Nanobody variants against a Dyadobacter rhodanese-like protein

A tyrosine on one of the target's helices is the landmark of this site, with an arginine next to it and a patch of isoleucine and leucine side chains nearby. The target is a rhodanese-like domain-containing protein from Dyadobacter, possibly just one domain of it, and the binder is a 118-residue nanobody.

Target sequence: MDLEDFRAHQDKYTIVDVRNSSEVSENPIFSCSISIPLADLKSRIDEIPHDKPIAVHCAGGYRSAIGSSLIASLIGEGKPVYDIGEHIKEFDEQPAVE

Starting nanobody: QVQLQESGGGLVQAGGSLRLSCAASGTVSYYNPMGWYRQAPGKERELVAGIHILYPPDYADSVKSRFTISRDNAKNTVYLQMNSLKPEDTAVYYCAAFVYLGRYDQYWGQGTQVTVSS

Here is the predicted structure of the unmutated complex.
Amino acid sequence: MDLEDFRAHQDKYTIVDVRNSSEVSENPIFSCSISIPLADLKSRIDEIPHDKPIAVHCAGGYRSAIGSSLIASLIGEGKPVYDIGEHIKEFDEQPAVE
Amino acid sequence: QVQLQESGGGLVQAGGSLRLSCAASGTVSYYNPMGWYRQAPGKERELVAGIHILYPPDYADSVKSRFTISRDNAKNTVYLQMNSLKPEDTAVYYCAAFVYLGRYDQYWGQGTQVTVSS
């Protein structure tokens, strides 16, 4: 994943936040993310559009590593699925922008 | 096949401690990510703590500093030490492992009840 492109062009990506719902409510990171907790990801996979590259994040990297692998396995079409991983910390300390 | 056996749940007073154990067998090994989740009645199942060989342990904000996840690779067992328990920690706690068996999926134990009385 090209982080500089992601920073400049977030609208080119479908962003999936796999933190618990209460964590997203208390500390949103991206204004346009789809919130699906990791435990629900399989049952709610149809809520994720496939028309853009998918970028998956959590708070540190554990959940998004699992989440990105699970999404890629479920959609199975070779569509780009990226794990933001530990780089999420570079965004968490900034206010959400429009 | 994946087998996950939770133990250590029970009734405890607020401020108390419990240690949960999850014994894994079958195709689960130390490099498979494992974690503890919980579900209270009428609520979604939420991550409590996760352990992975390549990442620092992950904790939900609500349990940070009170709960500690650890793994004994020789026993293929993951533990959750729960200290300073609160009534809001009352839930069924589930062990999960992320395993490839033809495709990646999460596999779940049967759950163990933790009840924290005030």

Every structure here is predicted, and every effect is computed from the modelled interface rather than measured. Numbering runs sequentially along each chain and follows no antibody scheme. Residues belong to the binder unless marked as the target's.

At the start, H52 and D58 of CDR2 lie against target Y62, and D58 forms a salt bridge with target R63. In CDR3, F98 covers target I66, S69 and L70, while D105 pairs with target K42. The framework meets target N20, S21 and A39. This design is the first running best.

Judged against the running best, D58→M + F98→V is predicted to confer diminished binding. Methionine still rests on target Y62 and R63 but cannot form the salt bridge, and valine reaches only target I66, giving up S69 and L70. Either loss could explain the drop.

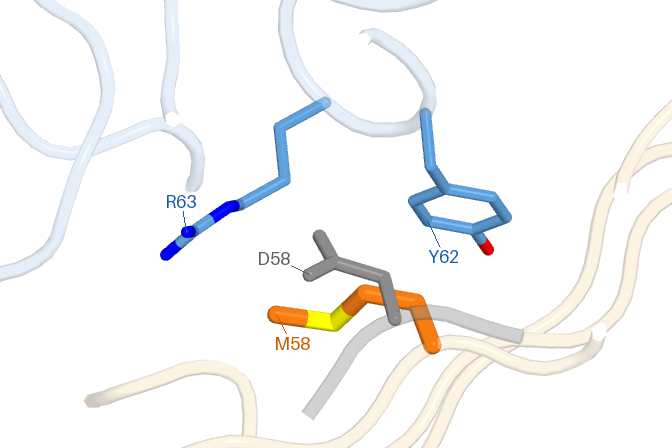
D58→M beside target Y62 and R63, with the old side chain in gray, the new one in orange and target residues in blue. Here and below, any dashes link polar atoms that lie close in one sampled model; the discussion ignores those that don't recur across predictions.

H52→P + Y55→E + D58→Q is likely a large setback. The variant has no reliable placement on the target, so its contacts are unknown. It removes the CDR2 rings that lay on target G61, Y62 and A65, along with the charge that paired with target R63.

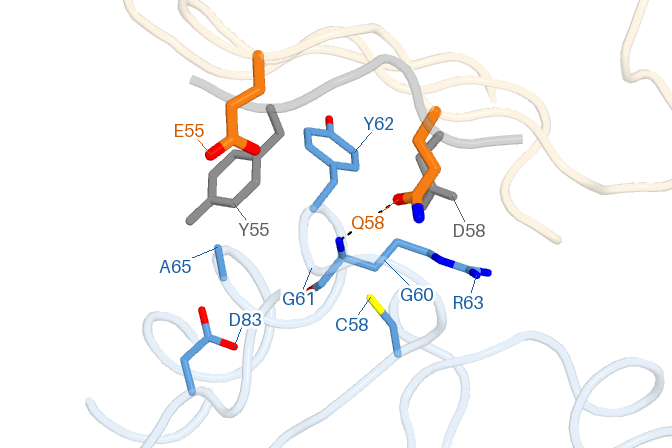
D58→Q and Y55→E, with target residues including G61, Y62, R63 and A65.

The I51→K + Y104→L + D105→Q variant is expected to lose much of its affinity, and its binding pose is uncertain. Glutamine cannot keep the D105 salt bridge to target K42, and lysine puts a charge at a position that usually faces the nanobody core. Y104 was hydrogen bonded to target S73 through backbone, so the cost of leucine is unclear.

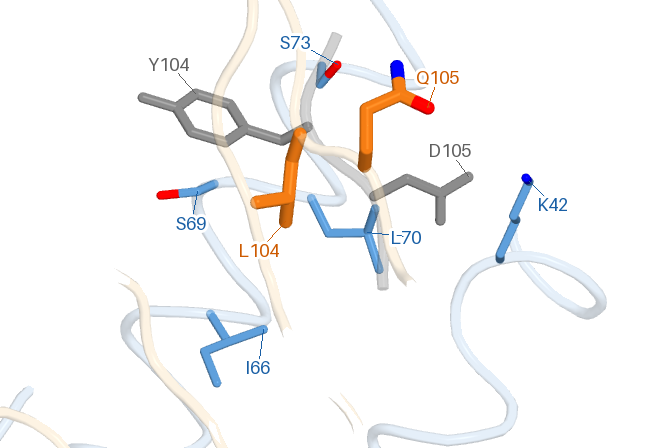
Y104→L and D105→Q laid onto the earlier design's pose, near target K42, S69, L70 and S73.

Compared with the running best, Y30→S + L54→D confers improved binding in the prediction. Neither position, in CDR1 and CDR2 respectively, holds a steady contact with the target before or after. Y55 gains packing against target Y62, perhaps because its loop settles differently. Both mutations are carried forward.

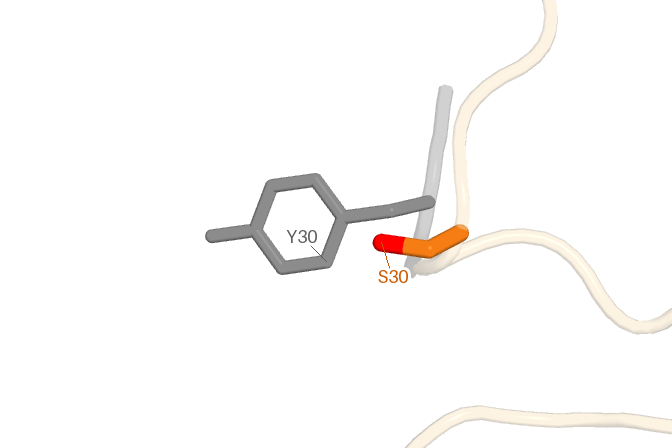
Y30→S, with no target residue close enough to draw.

I51→L + Y55→V + R103→Q is likely a setback. Y55 spanned target G61, Y62 and A65, whereas the short valine makes no lasting contact, and P33 also comes off target Y62. Positions 51 and 103 only graze the target in either form, which points to the missing ring as the probable cause.

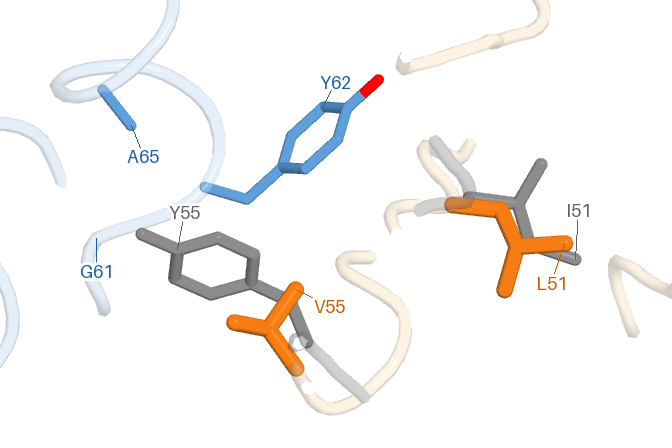
Y55→V and I51→L near target G61, Y62 and A65.

The S30→Y + D54→K + R103→D variant is predicted to lose affinity. Positions 30 and 54 remain out of contact, aspartate gives up the faint touch of R103 on target S73 and L74, and P33 no longer leans on target Y62. The variant replaces both mutations adopted earlier, but the contacts do not show which change matters.

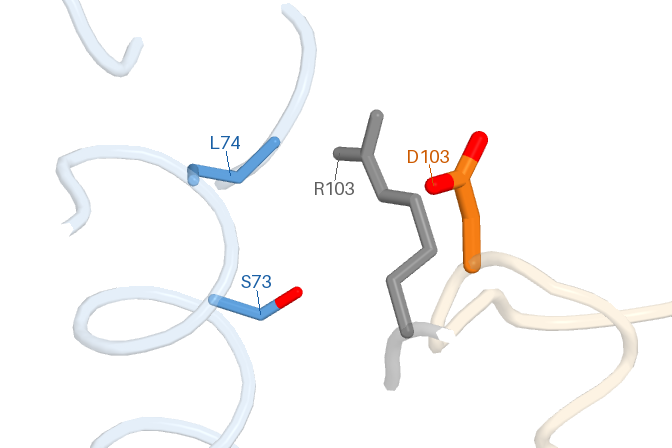
R103→D near target S73 and L74.

Against the running best, I51→M + F98→W confers about the same predicted binding. F98 currently packs only against target I66, and tryptophan extends this to target L38 and L70, while R103 settles onto target L70, S73 and L74. Position 51 still just brushes target Y62. Losing the M34 backbone hydrogen bond to target Y62 and the R45 contact with target A39 may offset the gains. Neither mutation is kept.

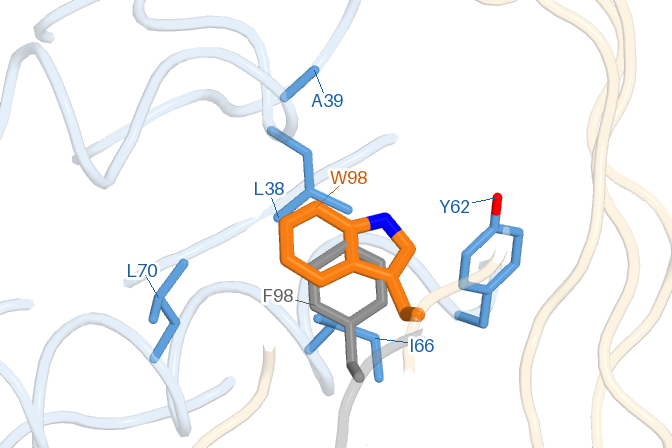
F98→W among target L38, A39, Y62, I66 and L70.

G50→R + Y55→F is likely a major setback. No dependable pose emerges. G50 sits at the edge of target Y62, where a long, charged side chain may not fit. Phenylalanine keeps the ring at position 55 and drops only the hydroxyl, making arginine the stronger suspect, though the pair is not separated.

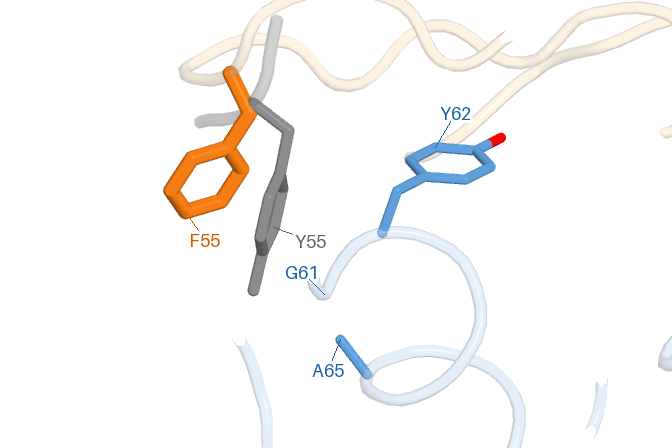
Y55→F laid onto the earlier design's pose, beside target G61, Y62 and A65.

The P33→L + G35→E + R103→L variant is expected to lose affinity sharply. Glutamate adds packing and a hydrogen bond to target Y62, but the M34 backbone bond to that tyrosine disappears. L33 lacks the proline's contact with target I66, R45 leaves target A39, and L103 only skims target S73. A side chain at position 35 may disturb a fit that glycine allows.

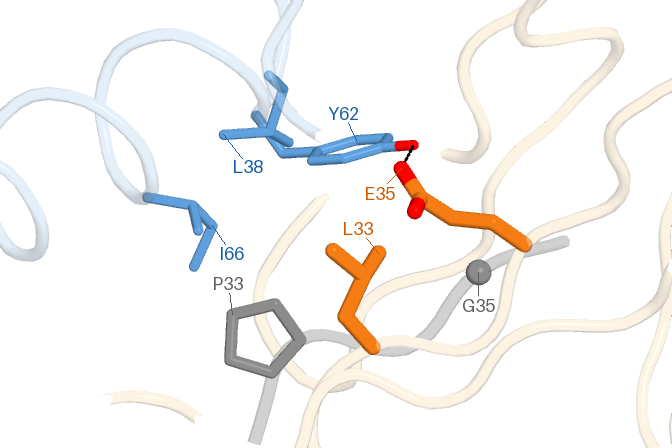
P33→L and G35→E with target L38, Y62 and I66.

Judged against the running best, G35→W + I51→V + R103→S confers greatly diminished binding in the model. Tryptophan reaches target L38, Y62 and I66, V51 makes a backbone hydrogen bond to target Y62, and position 103 stays peripheral. However, R45 loses target A39 and Y55 loses target G61. The bulky ring may make its own contacts at the price of wedging other parts of the interface apart.

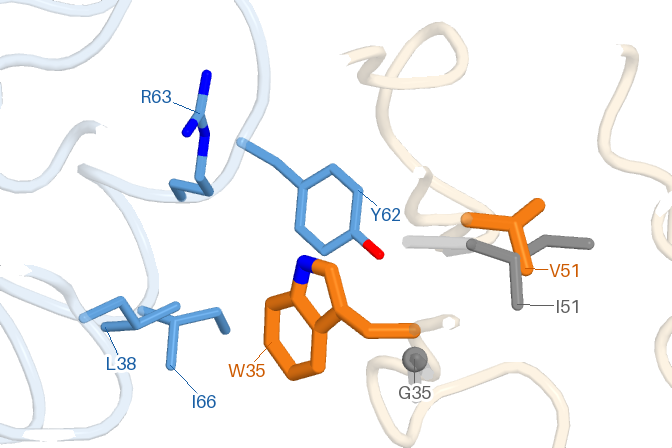
G35→W and I51→V with target L38, Y62, R63 and I66.

Y31→H + I53→V + Q106→F is likely an improvement. In CDR3, Q106 scarcely reached target L38, while phenylalanine lies across target L38, I66 and L70. Y104 also gains packing on target S73. Positions 31 and 53 have no steady contacts, so a nonpolar ring covering a nonpolar patch is the most plausible explanation, although it is not tested alone. All three mutations join the running best.

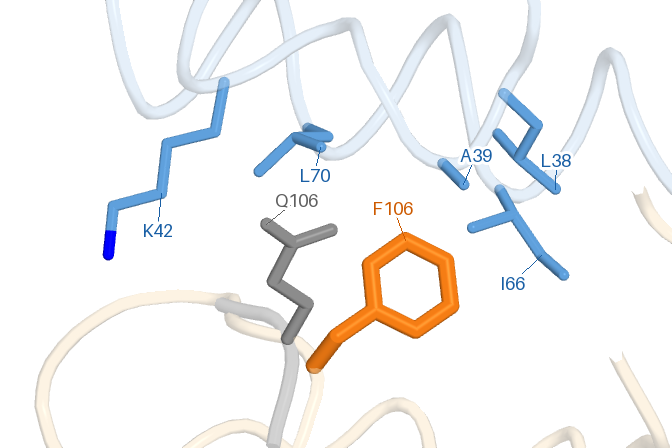
Q106→F among target L38, A39, K42, I66 and L70.

The M34→Y + F106→Y variant is predicted to lose a great deal of affinity. Y106 keeps target L38 and I66 but loses L70, possibly because its hydroxyl suits the patch poorly. Position 34 retains its backbone hydrogen bond to target Y62, while the one that I51 makes in the running best is lost. Residue 34 usually points into the nanobody core, so tyrosine there could also shift the loops.

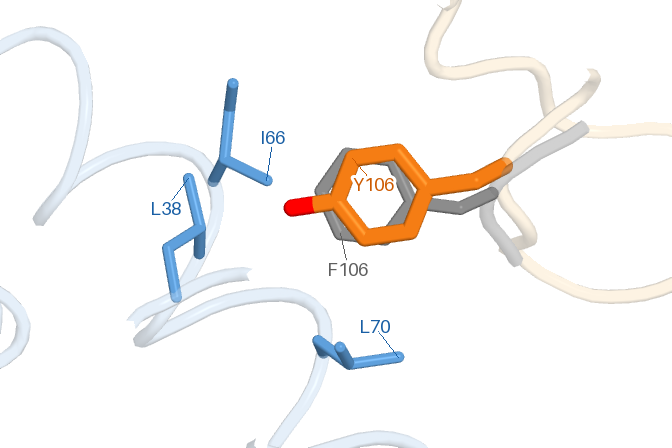
F106→Y beside target L38, I66 and L70.

Relative to the running best, G35→M + D58→M confers weaker computed binding. M35 contacts target Y62 and I66, but P33 and H52 both lose their hold on that tyrosine, and R45 loses target A39. M58 again keeps packing without the salt bridge to target R63. Crowding and the lost charge pair may both contribute.

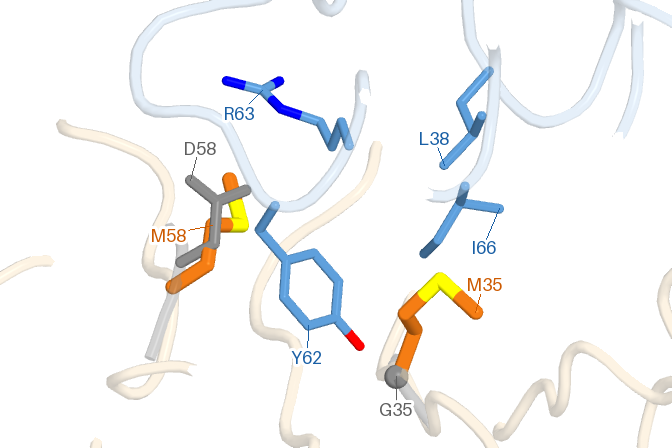
D58→M and G35→M with target L38, Y62, R63 and I66.

G50→W + R103→E + Y104→S is likely a severe setback. Tryptophan reaches target I66, but the M34 backbone bond to target Y62 goes, as does packing on target A39 and G61. Serine gives up the Y104 contacts with target S69 and S73. Glutamate removes a positive charge near target K42 yet forms no salt bridge, and any benefit is apparently outweighed.

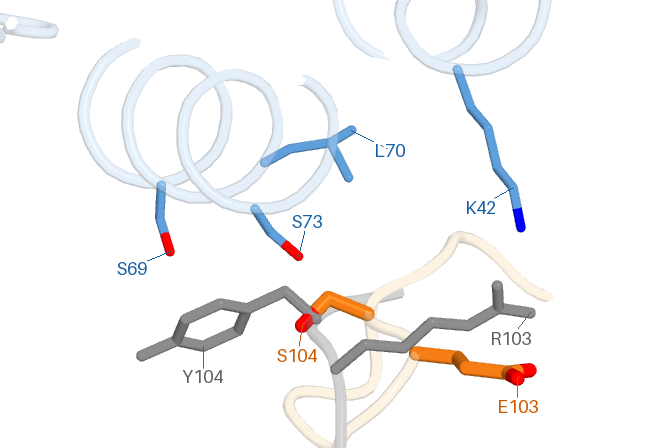
Y104→S and R103→E near target K42, S69, L70 and S73.

The Y55→M + D58→L + F106→Y variant is expected to suffer a large loss of affinity. It cannot be placed on the target with confidence. It removes the ring over target G61, Y62 and A65 and the charge opposite target R63, and adds a hydroxyl to the ring that covered the nonpolar patch, so several contacts may weaken together.

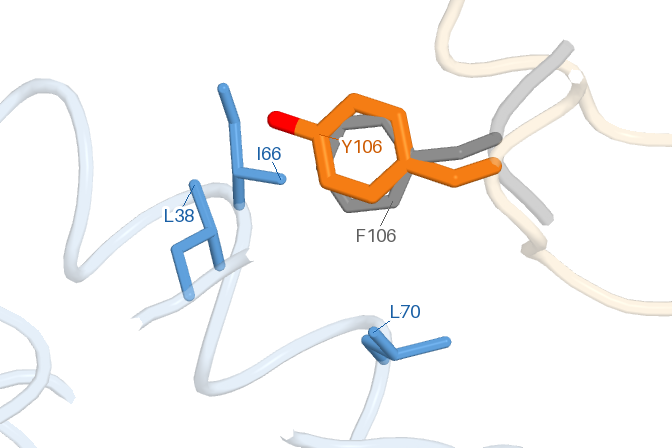
F106→Y with target L38, I66 and L70.

Set against the running best, Y55→K + F98→L + R103→L is predicted to confer diminished binding. Lysine holds none of the Y55 contacts, and L98, like valine earlier, keeps target I66 but misses S69 and L70. L103 picks up target S73 as Y104 loses it, which seems too little to replace two aromatic rings.

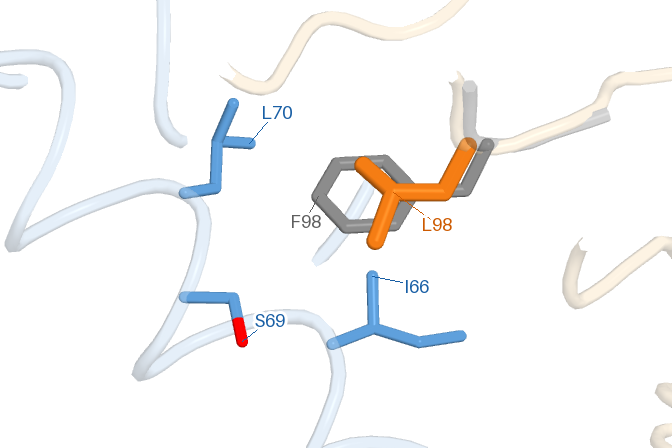
F98→L beside target I66, S69 and L70.

Y55→R + Y59→H + F98→G is likely a large setback. Arginine only grazes target G61, Y62 and A65, H59 loses the backbone hydrogen bond to target R63, and glycine abandons the F98 contacts entirely. P33 and I51 also lose their contacts with target Y62. Gains by E44 at target S21 and Y104 at target L70 do not appear to compensate.

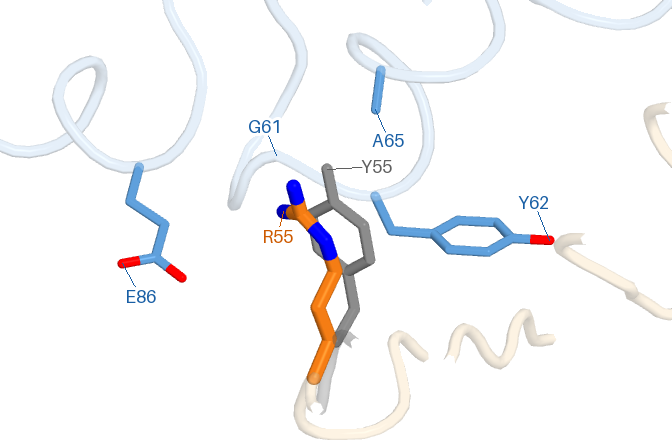
Y55→R near target G61, Y62, A65 and E86.

The best design overall is the starting nanobody with Y30→S + Y31→H + I53→V + L54→D + Q106→F. Its predicted binding is far better than that of the start, and its modelled interface is moderately confident.

Final sequence: QVQLQESGGGLVQAGGSLRLSCAASGTVSSHNPMGWYRQAPGKERELVAGIHVDYPPDYADSVKSRFTISRDNAKNTVYLQMNSLKPEDTAVYYCAAFVYLGRYDFYWGQGTQVTVSS

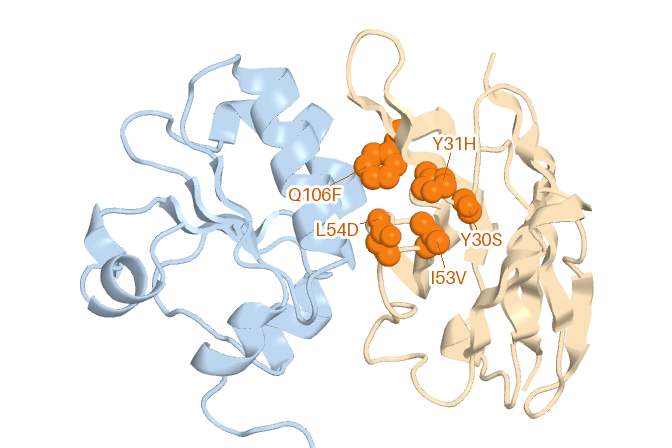
The whole final complex, with the target in pale blue, the binder in pale orange and side chains that differ from the start as orange spheres.

Since every variant combines mutations, preferences at single positions are inferences. The predictions favor a binder that surrounds target Y62 with P33, H52 and an aromatic Y55, close enough for backbone hydrogen bonds from M34 and I51. They favor aspartates at 58 and 105, opposite target R63 and K42. The target's L38, I66 and L70 patch is best served by large nonpolar rings, with phenylalanine at 106 and phenylalanine or possibly tryptophan at 98, while Y104 covers target S69 and S73 alongside. S30 with D54 is also favored, though neither makes a steady contact.

The changes to avoid are bulky replacements for G35 or G50, even when they add contacts, along with smaller side chains at 98, loss of the ring at 55 or 104, loss of the charge at 58, and probably a hydroxyl at 106.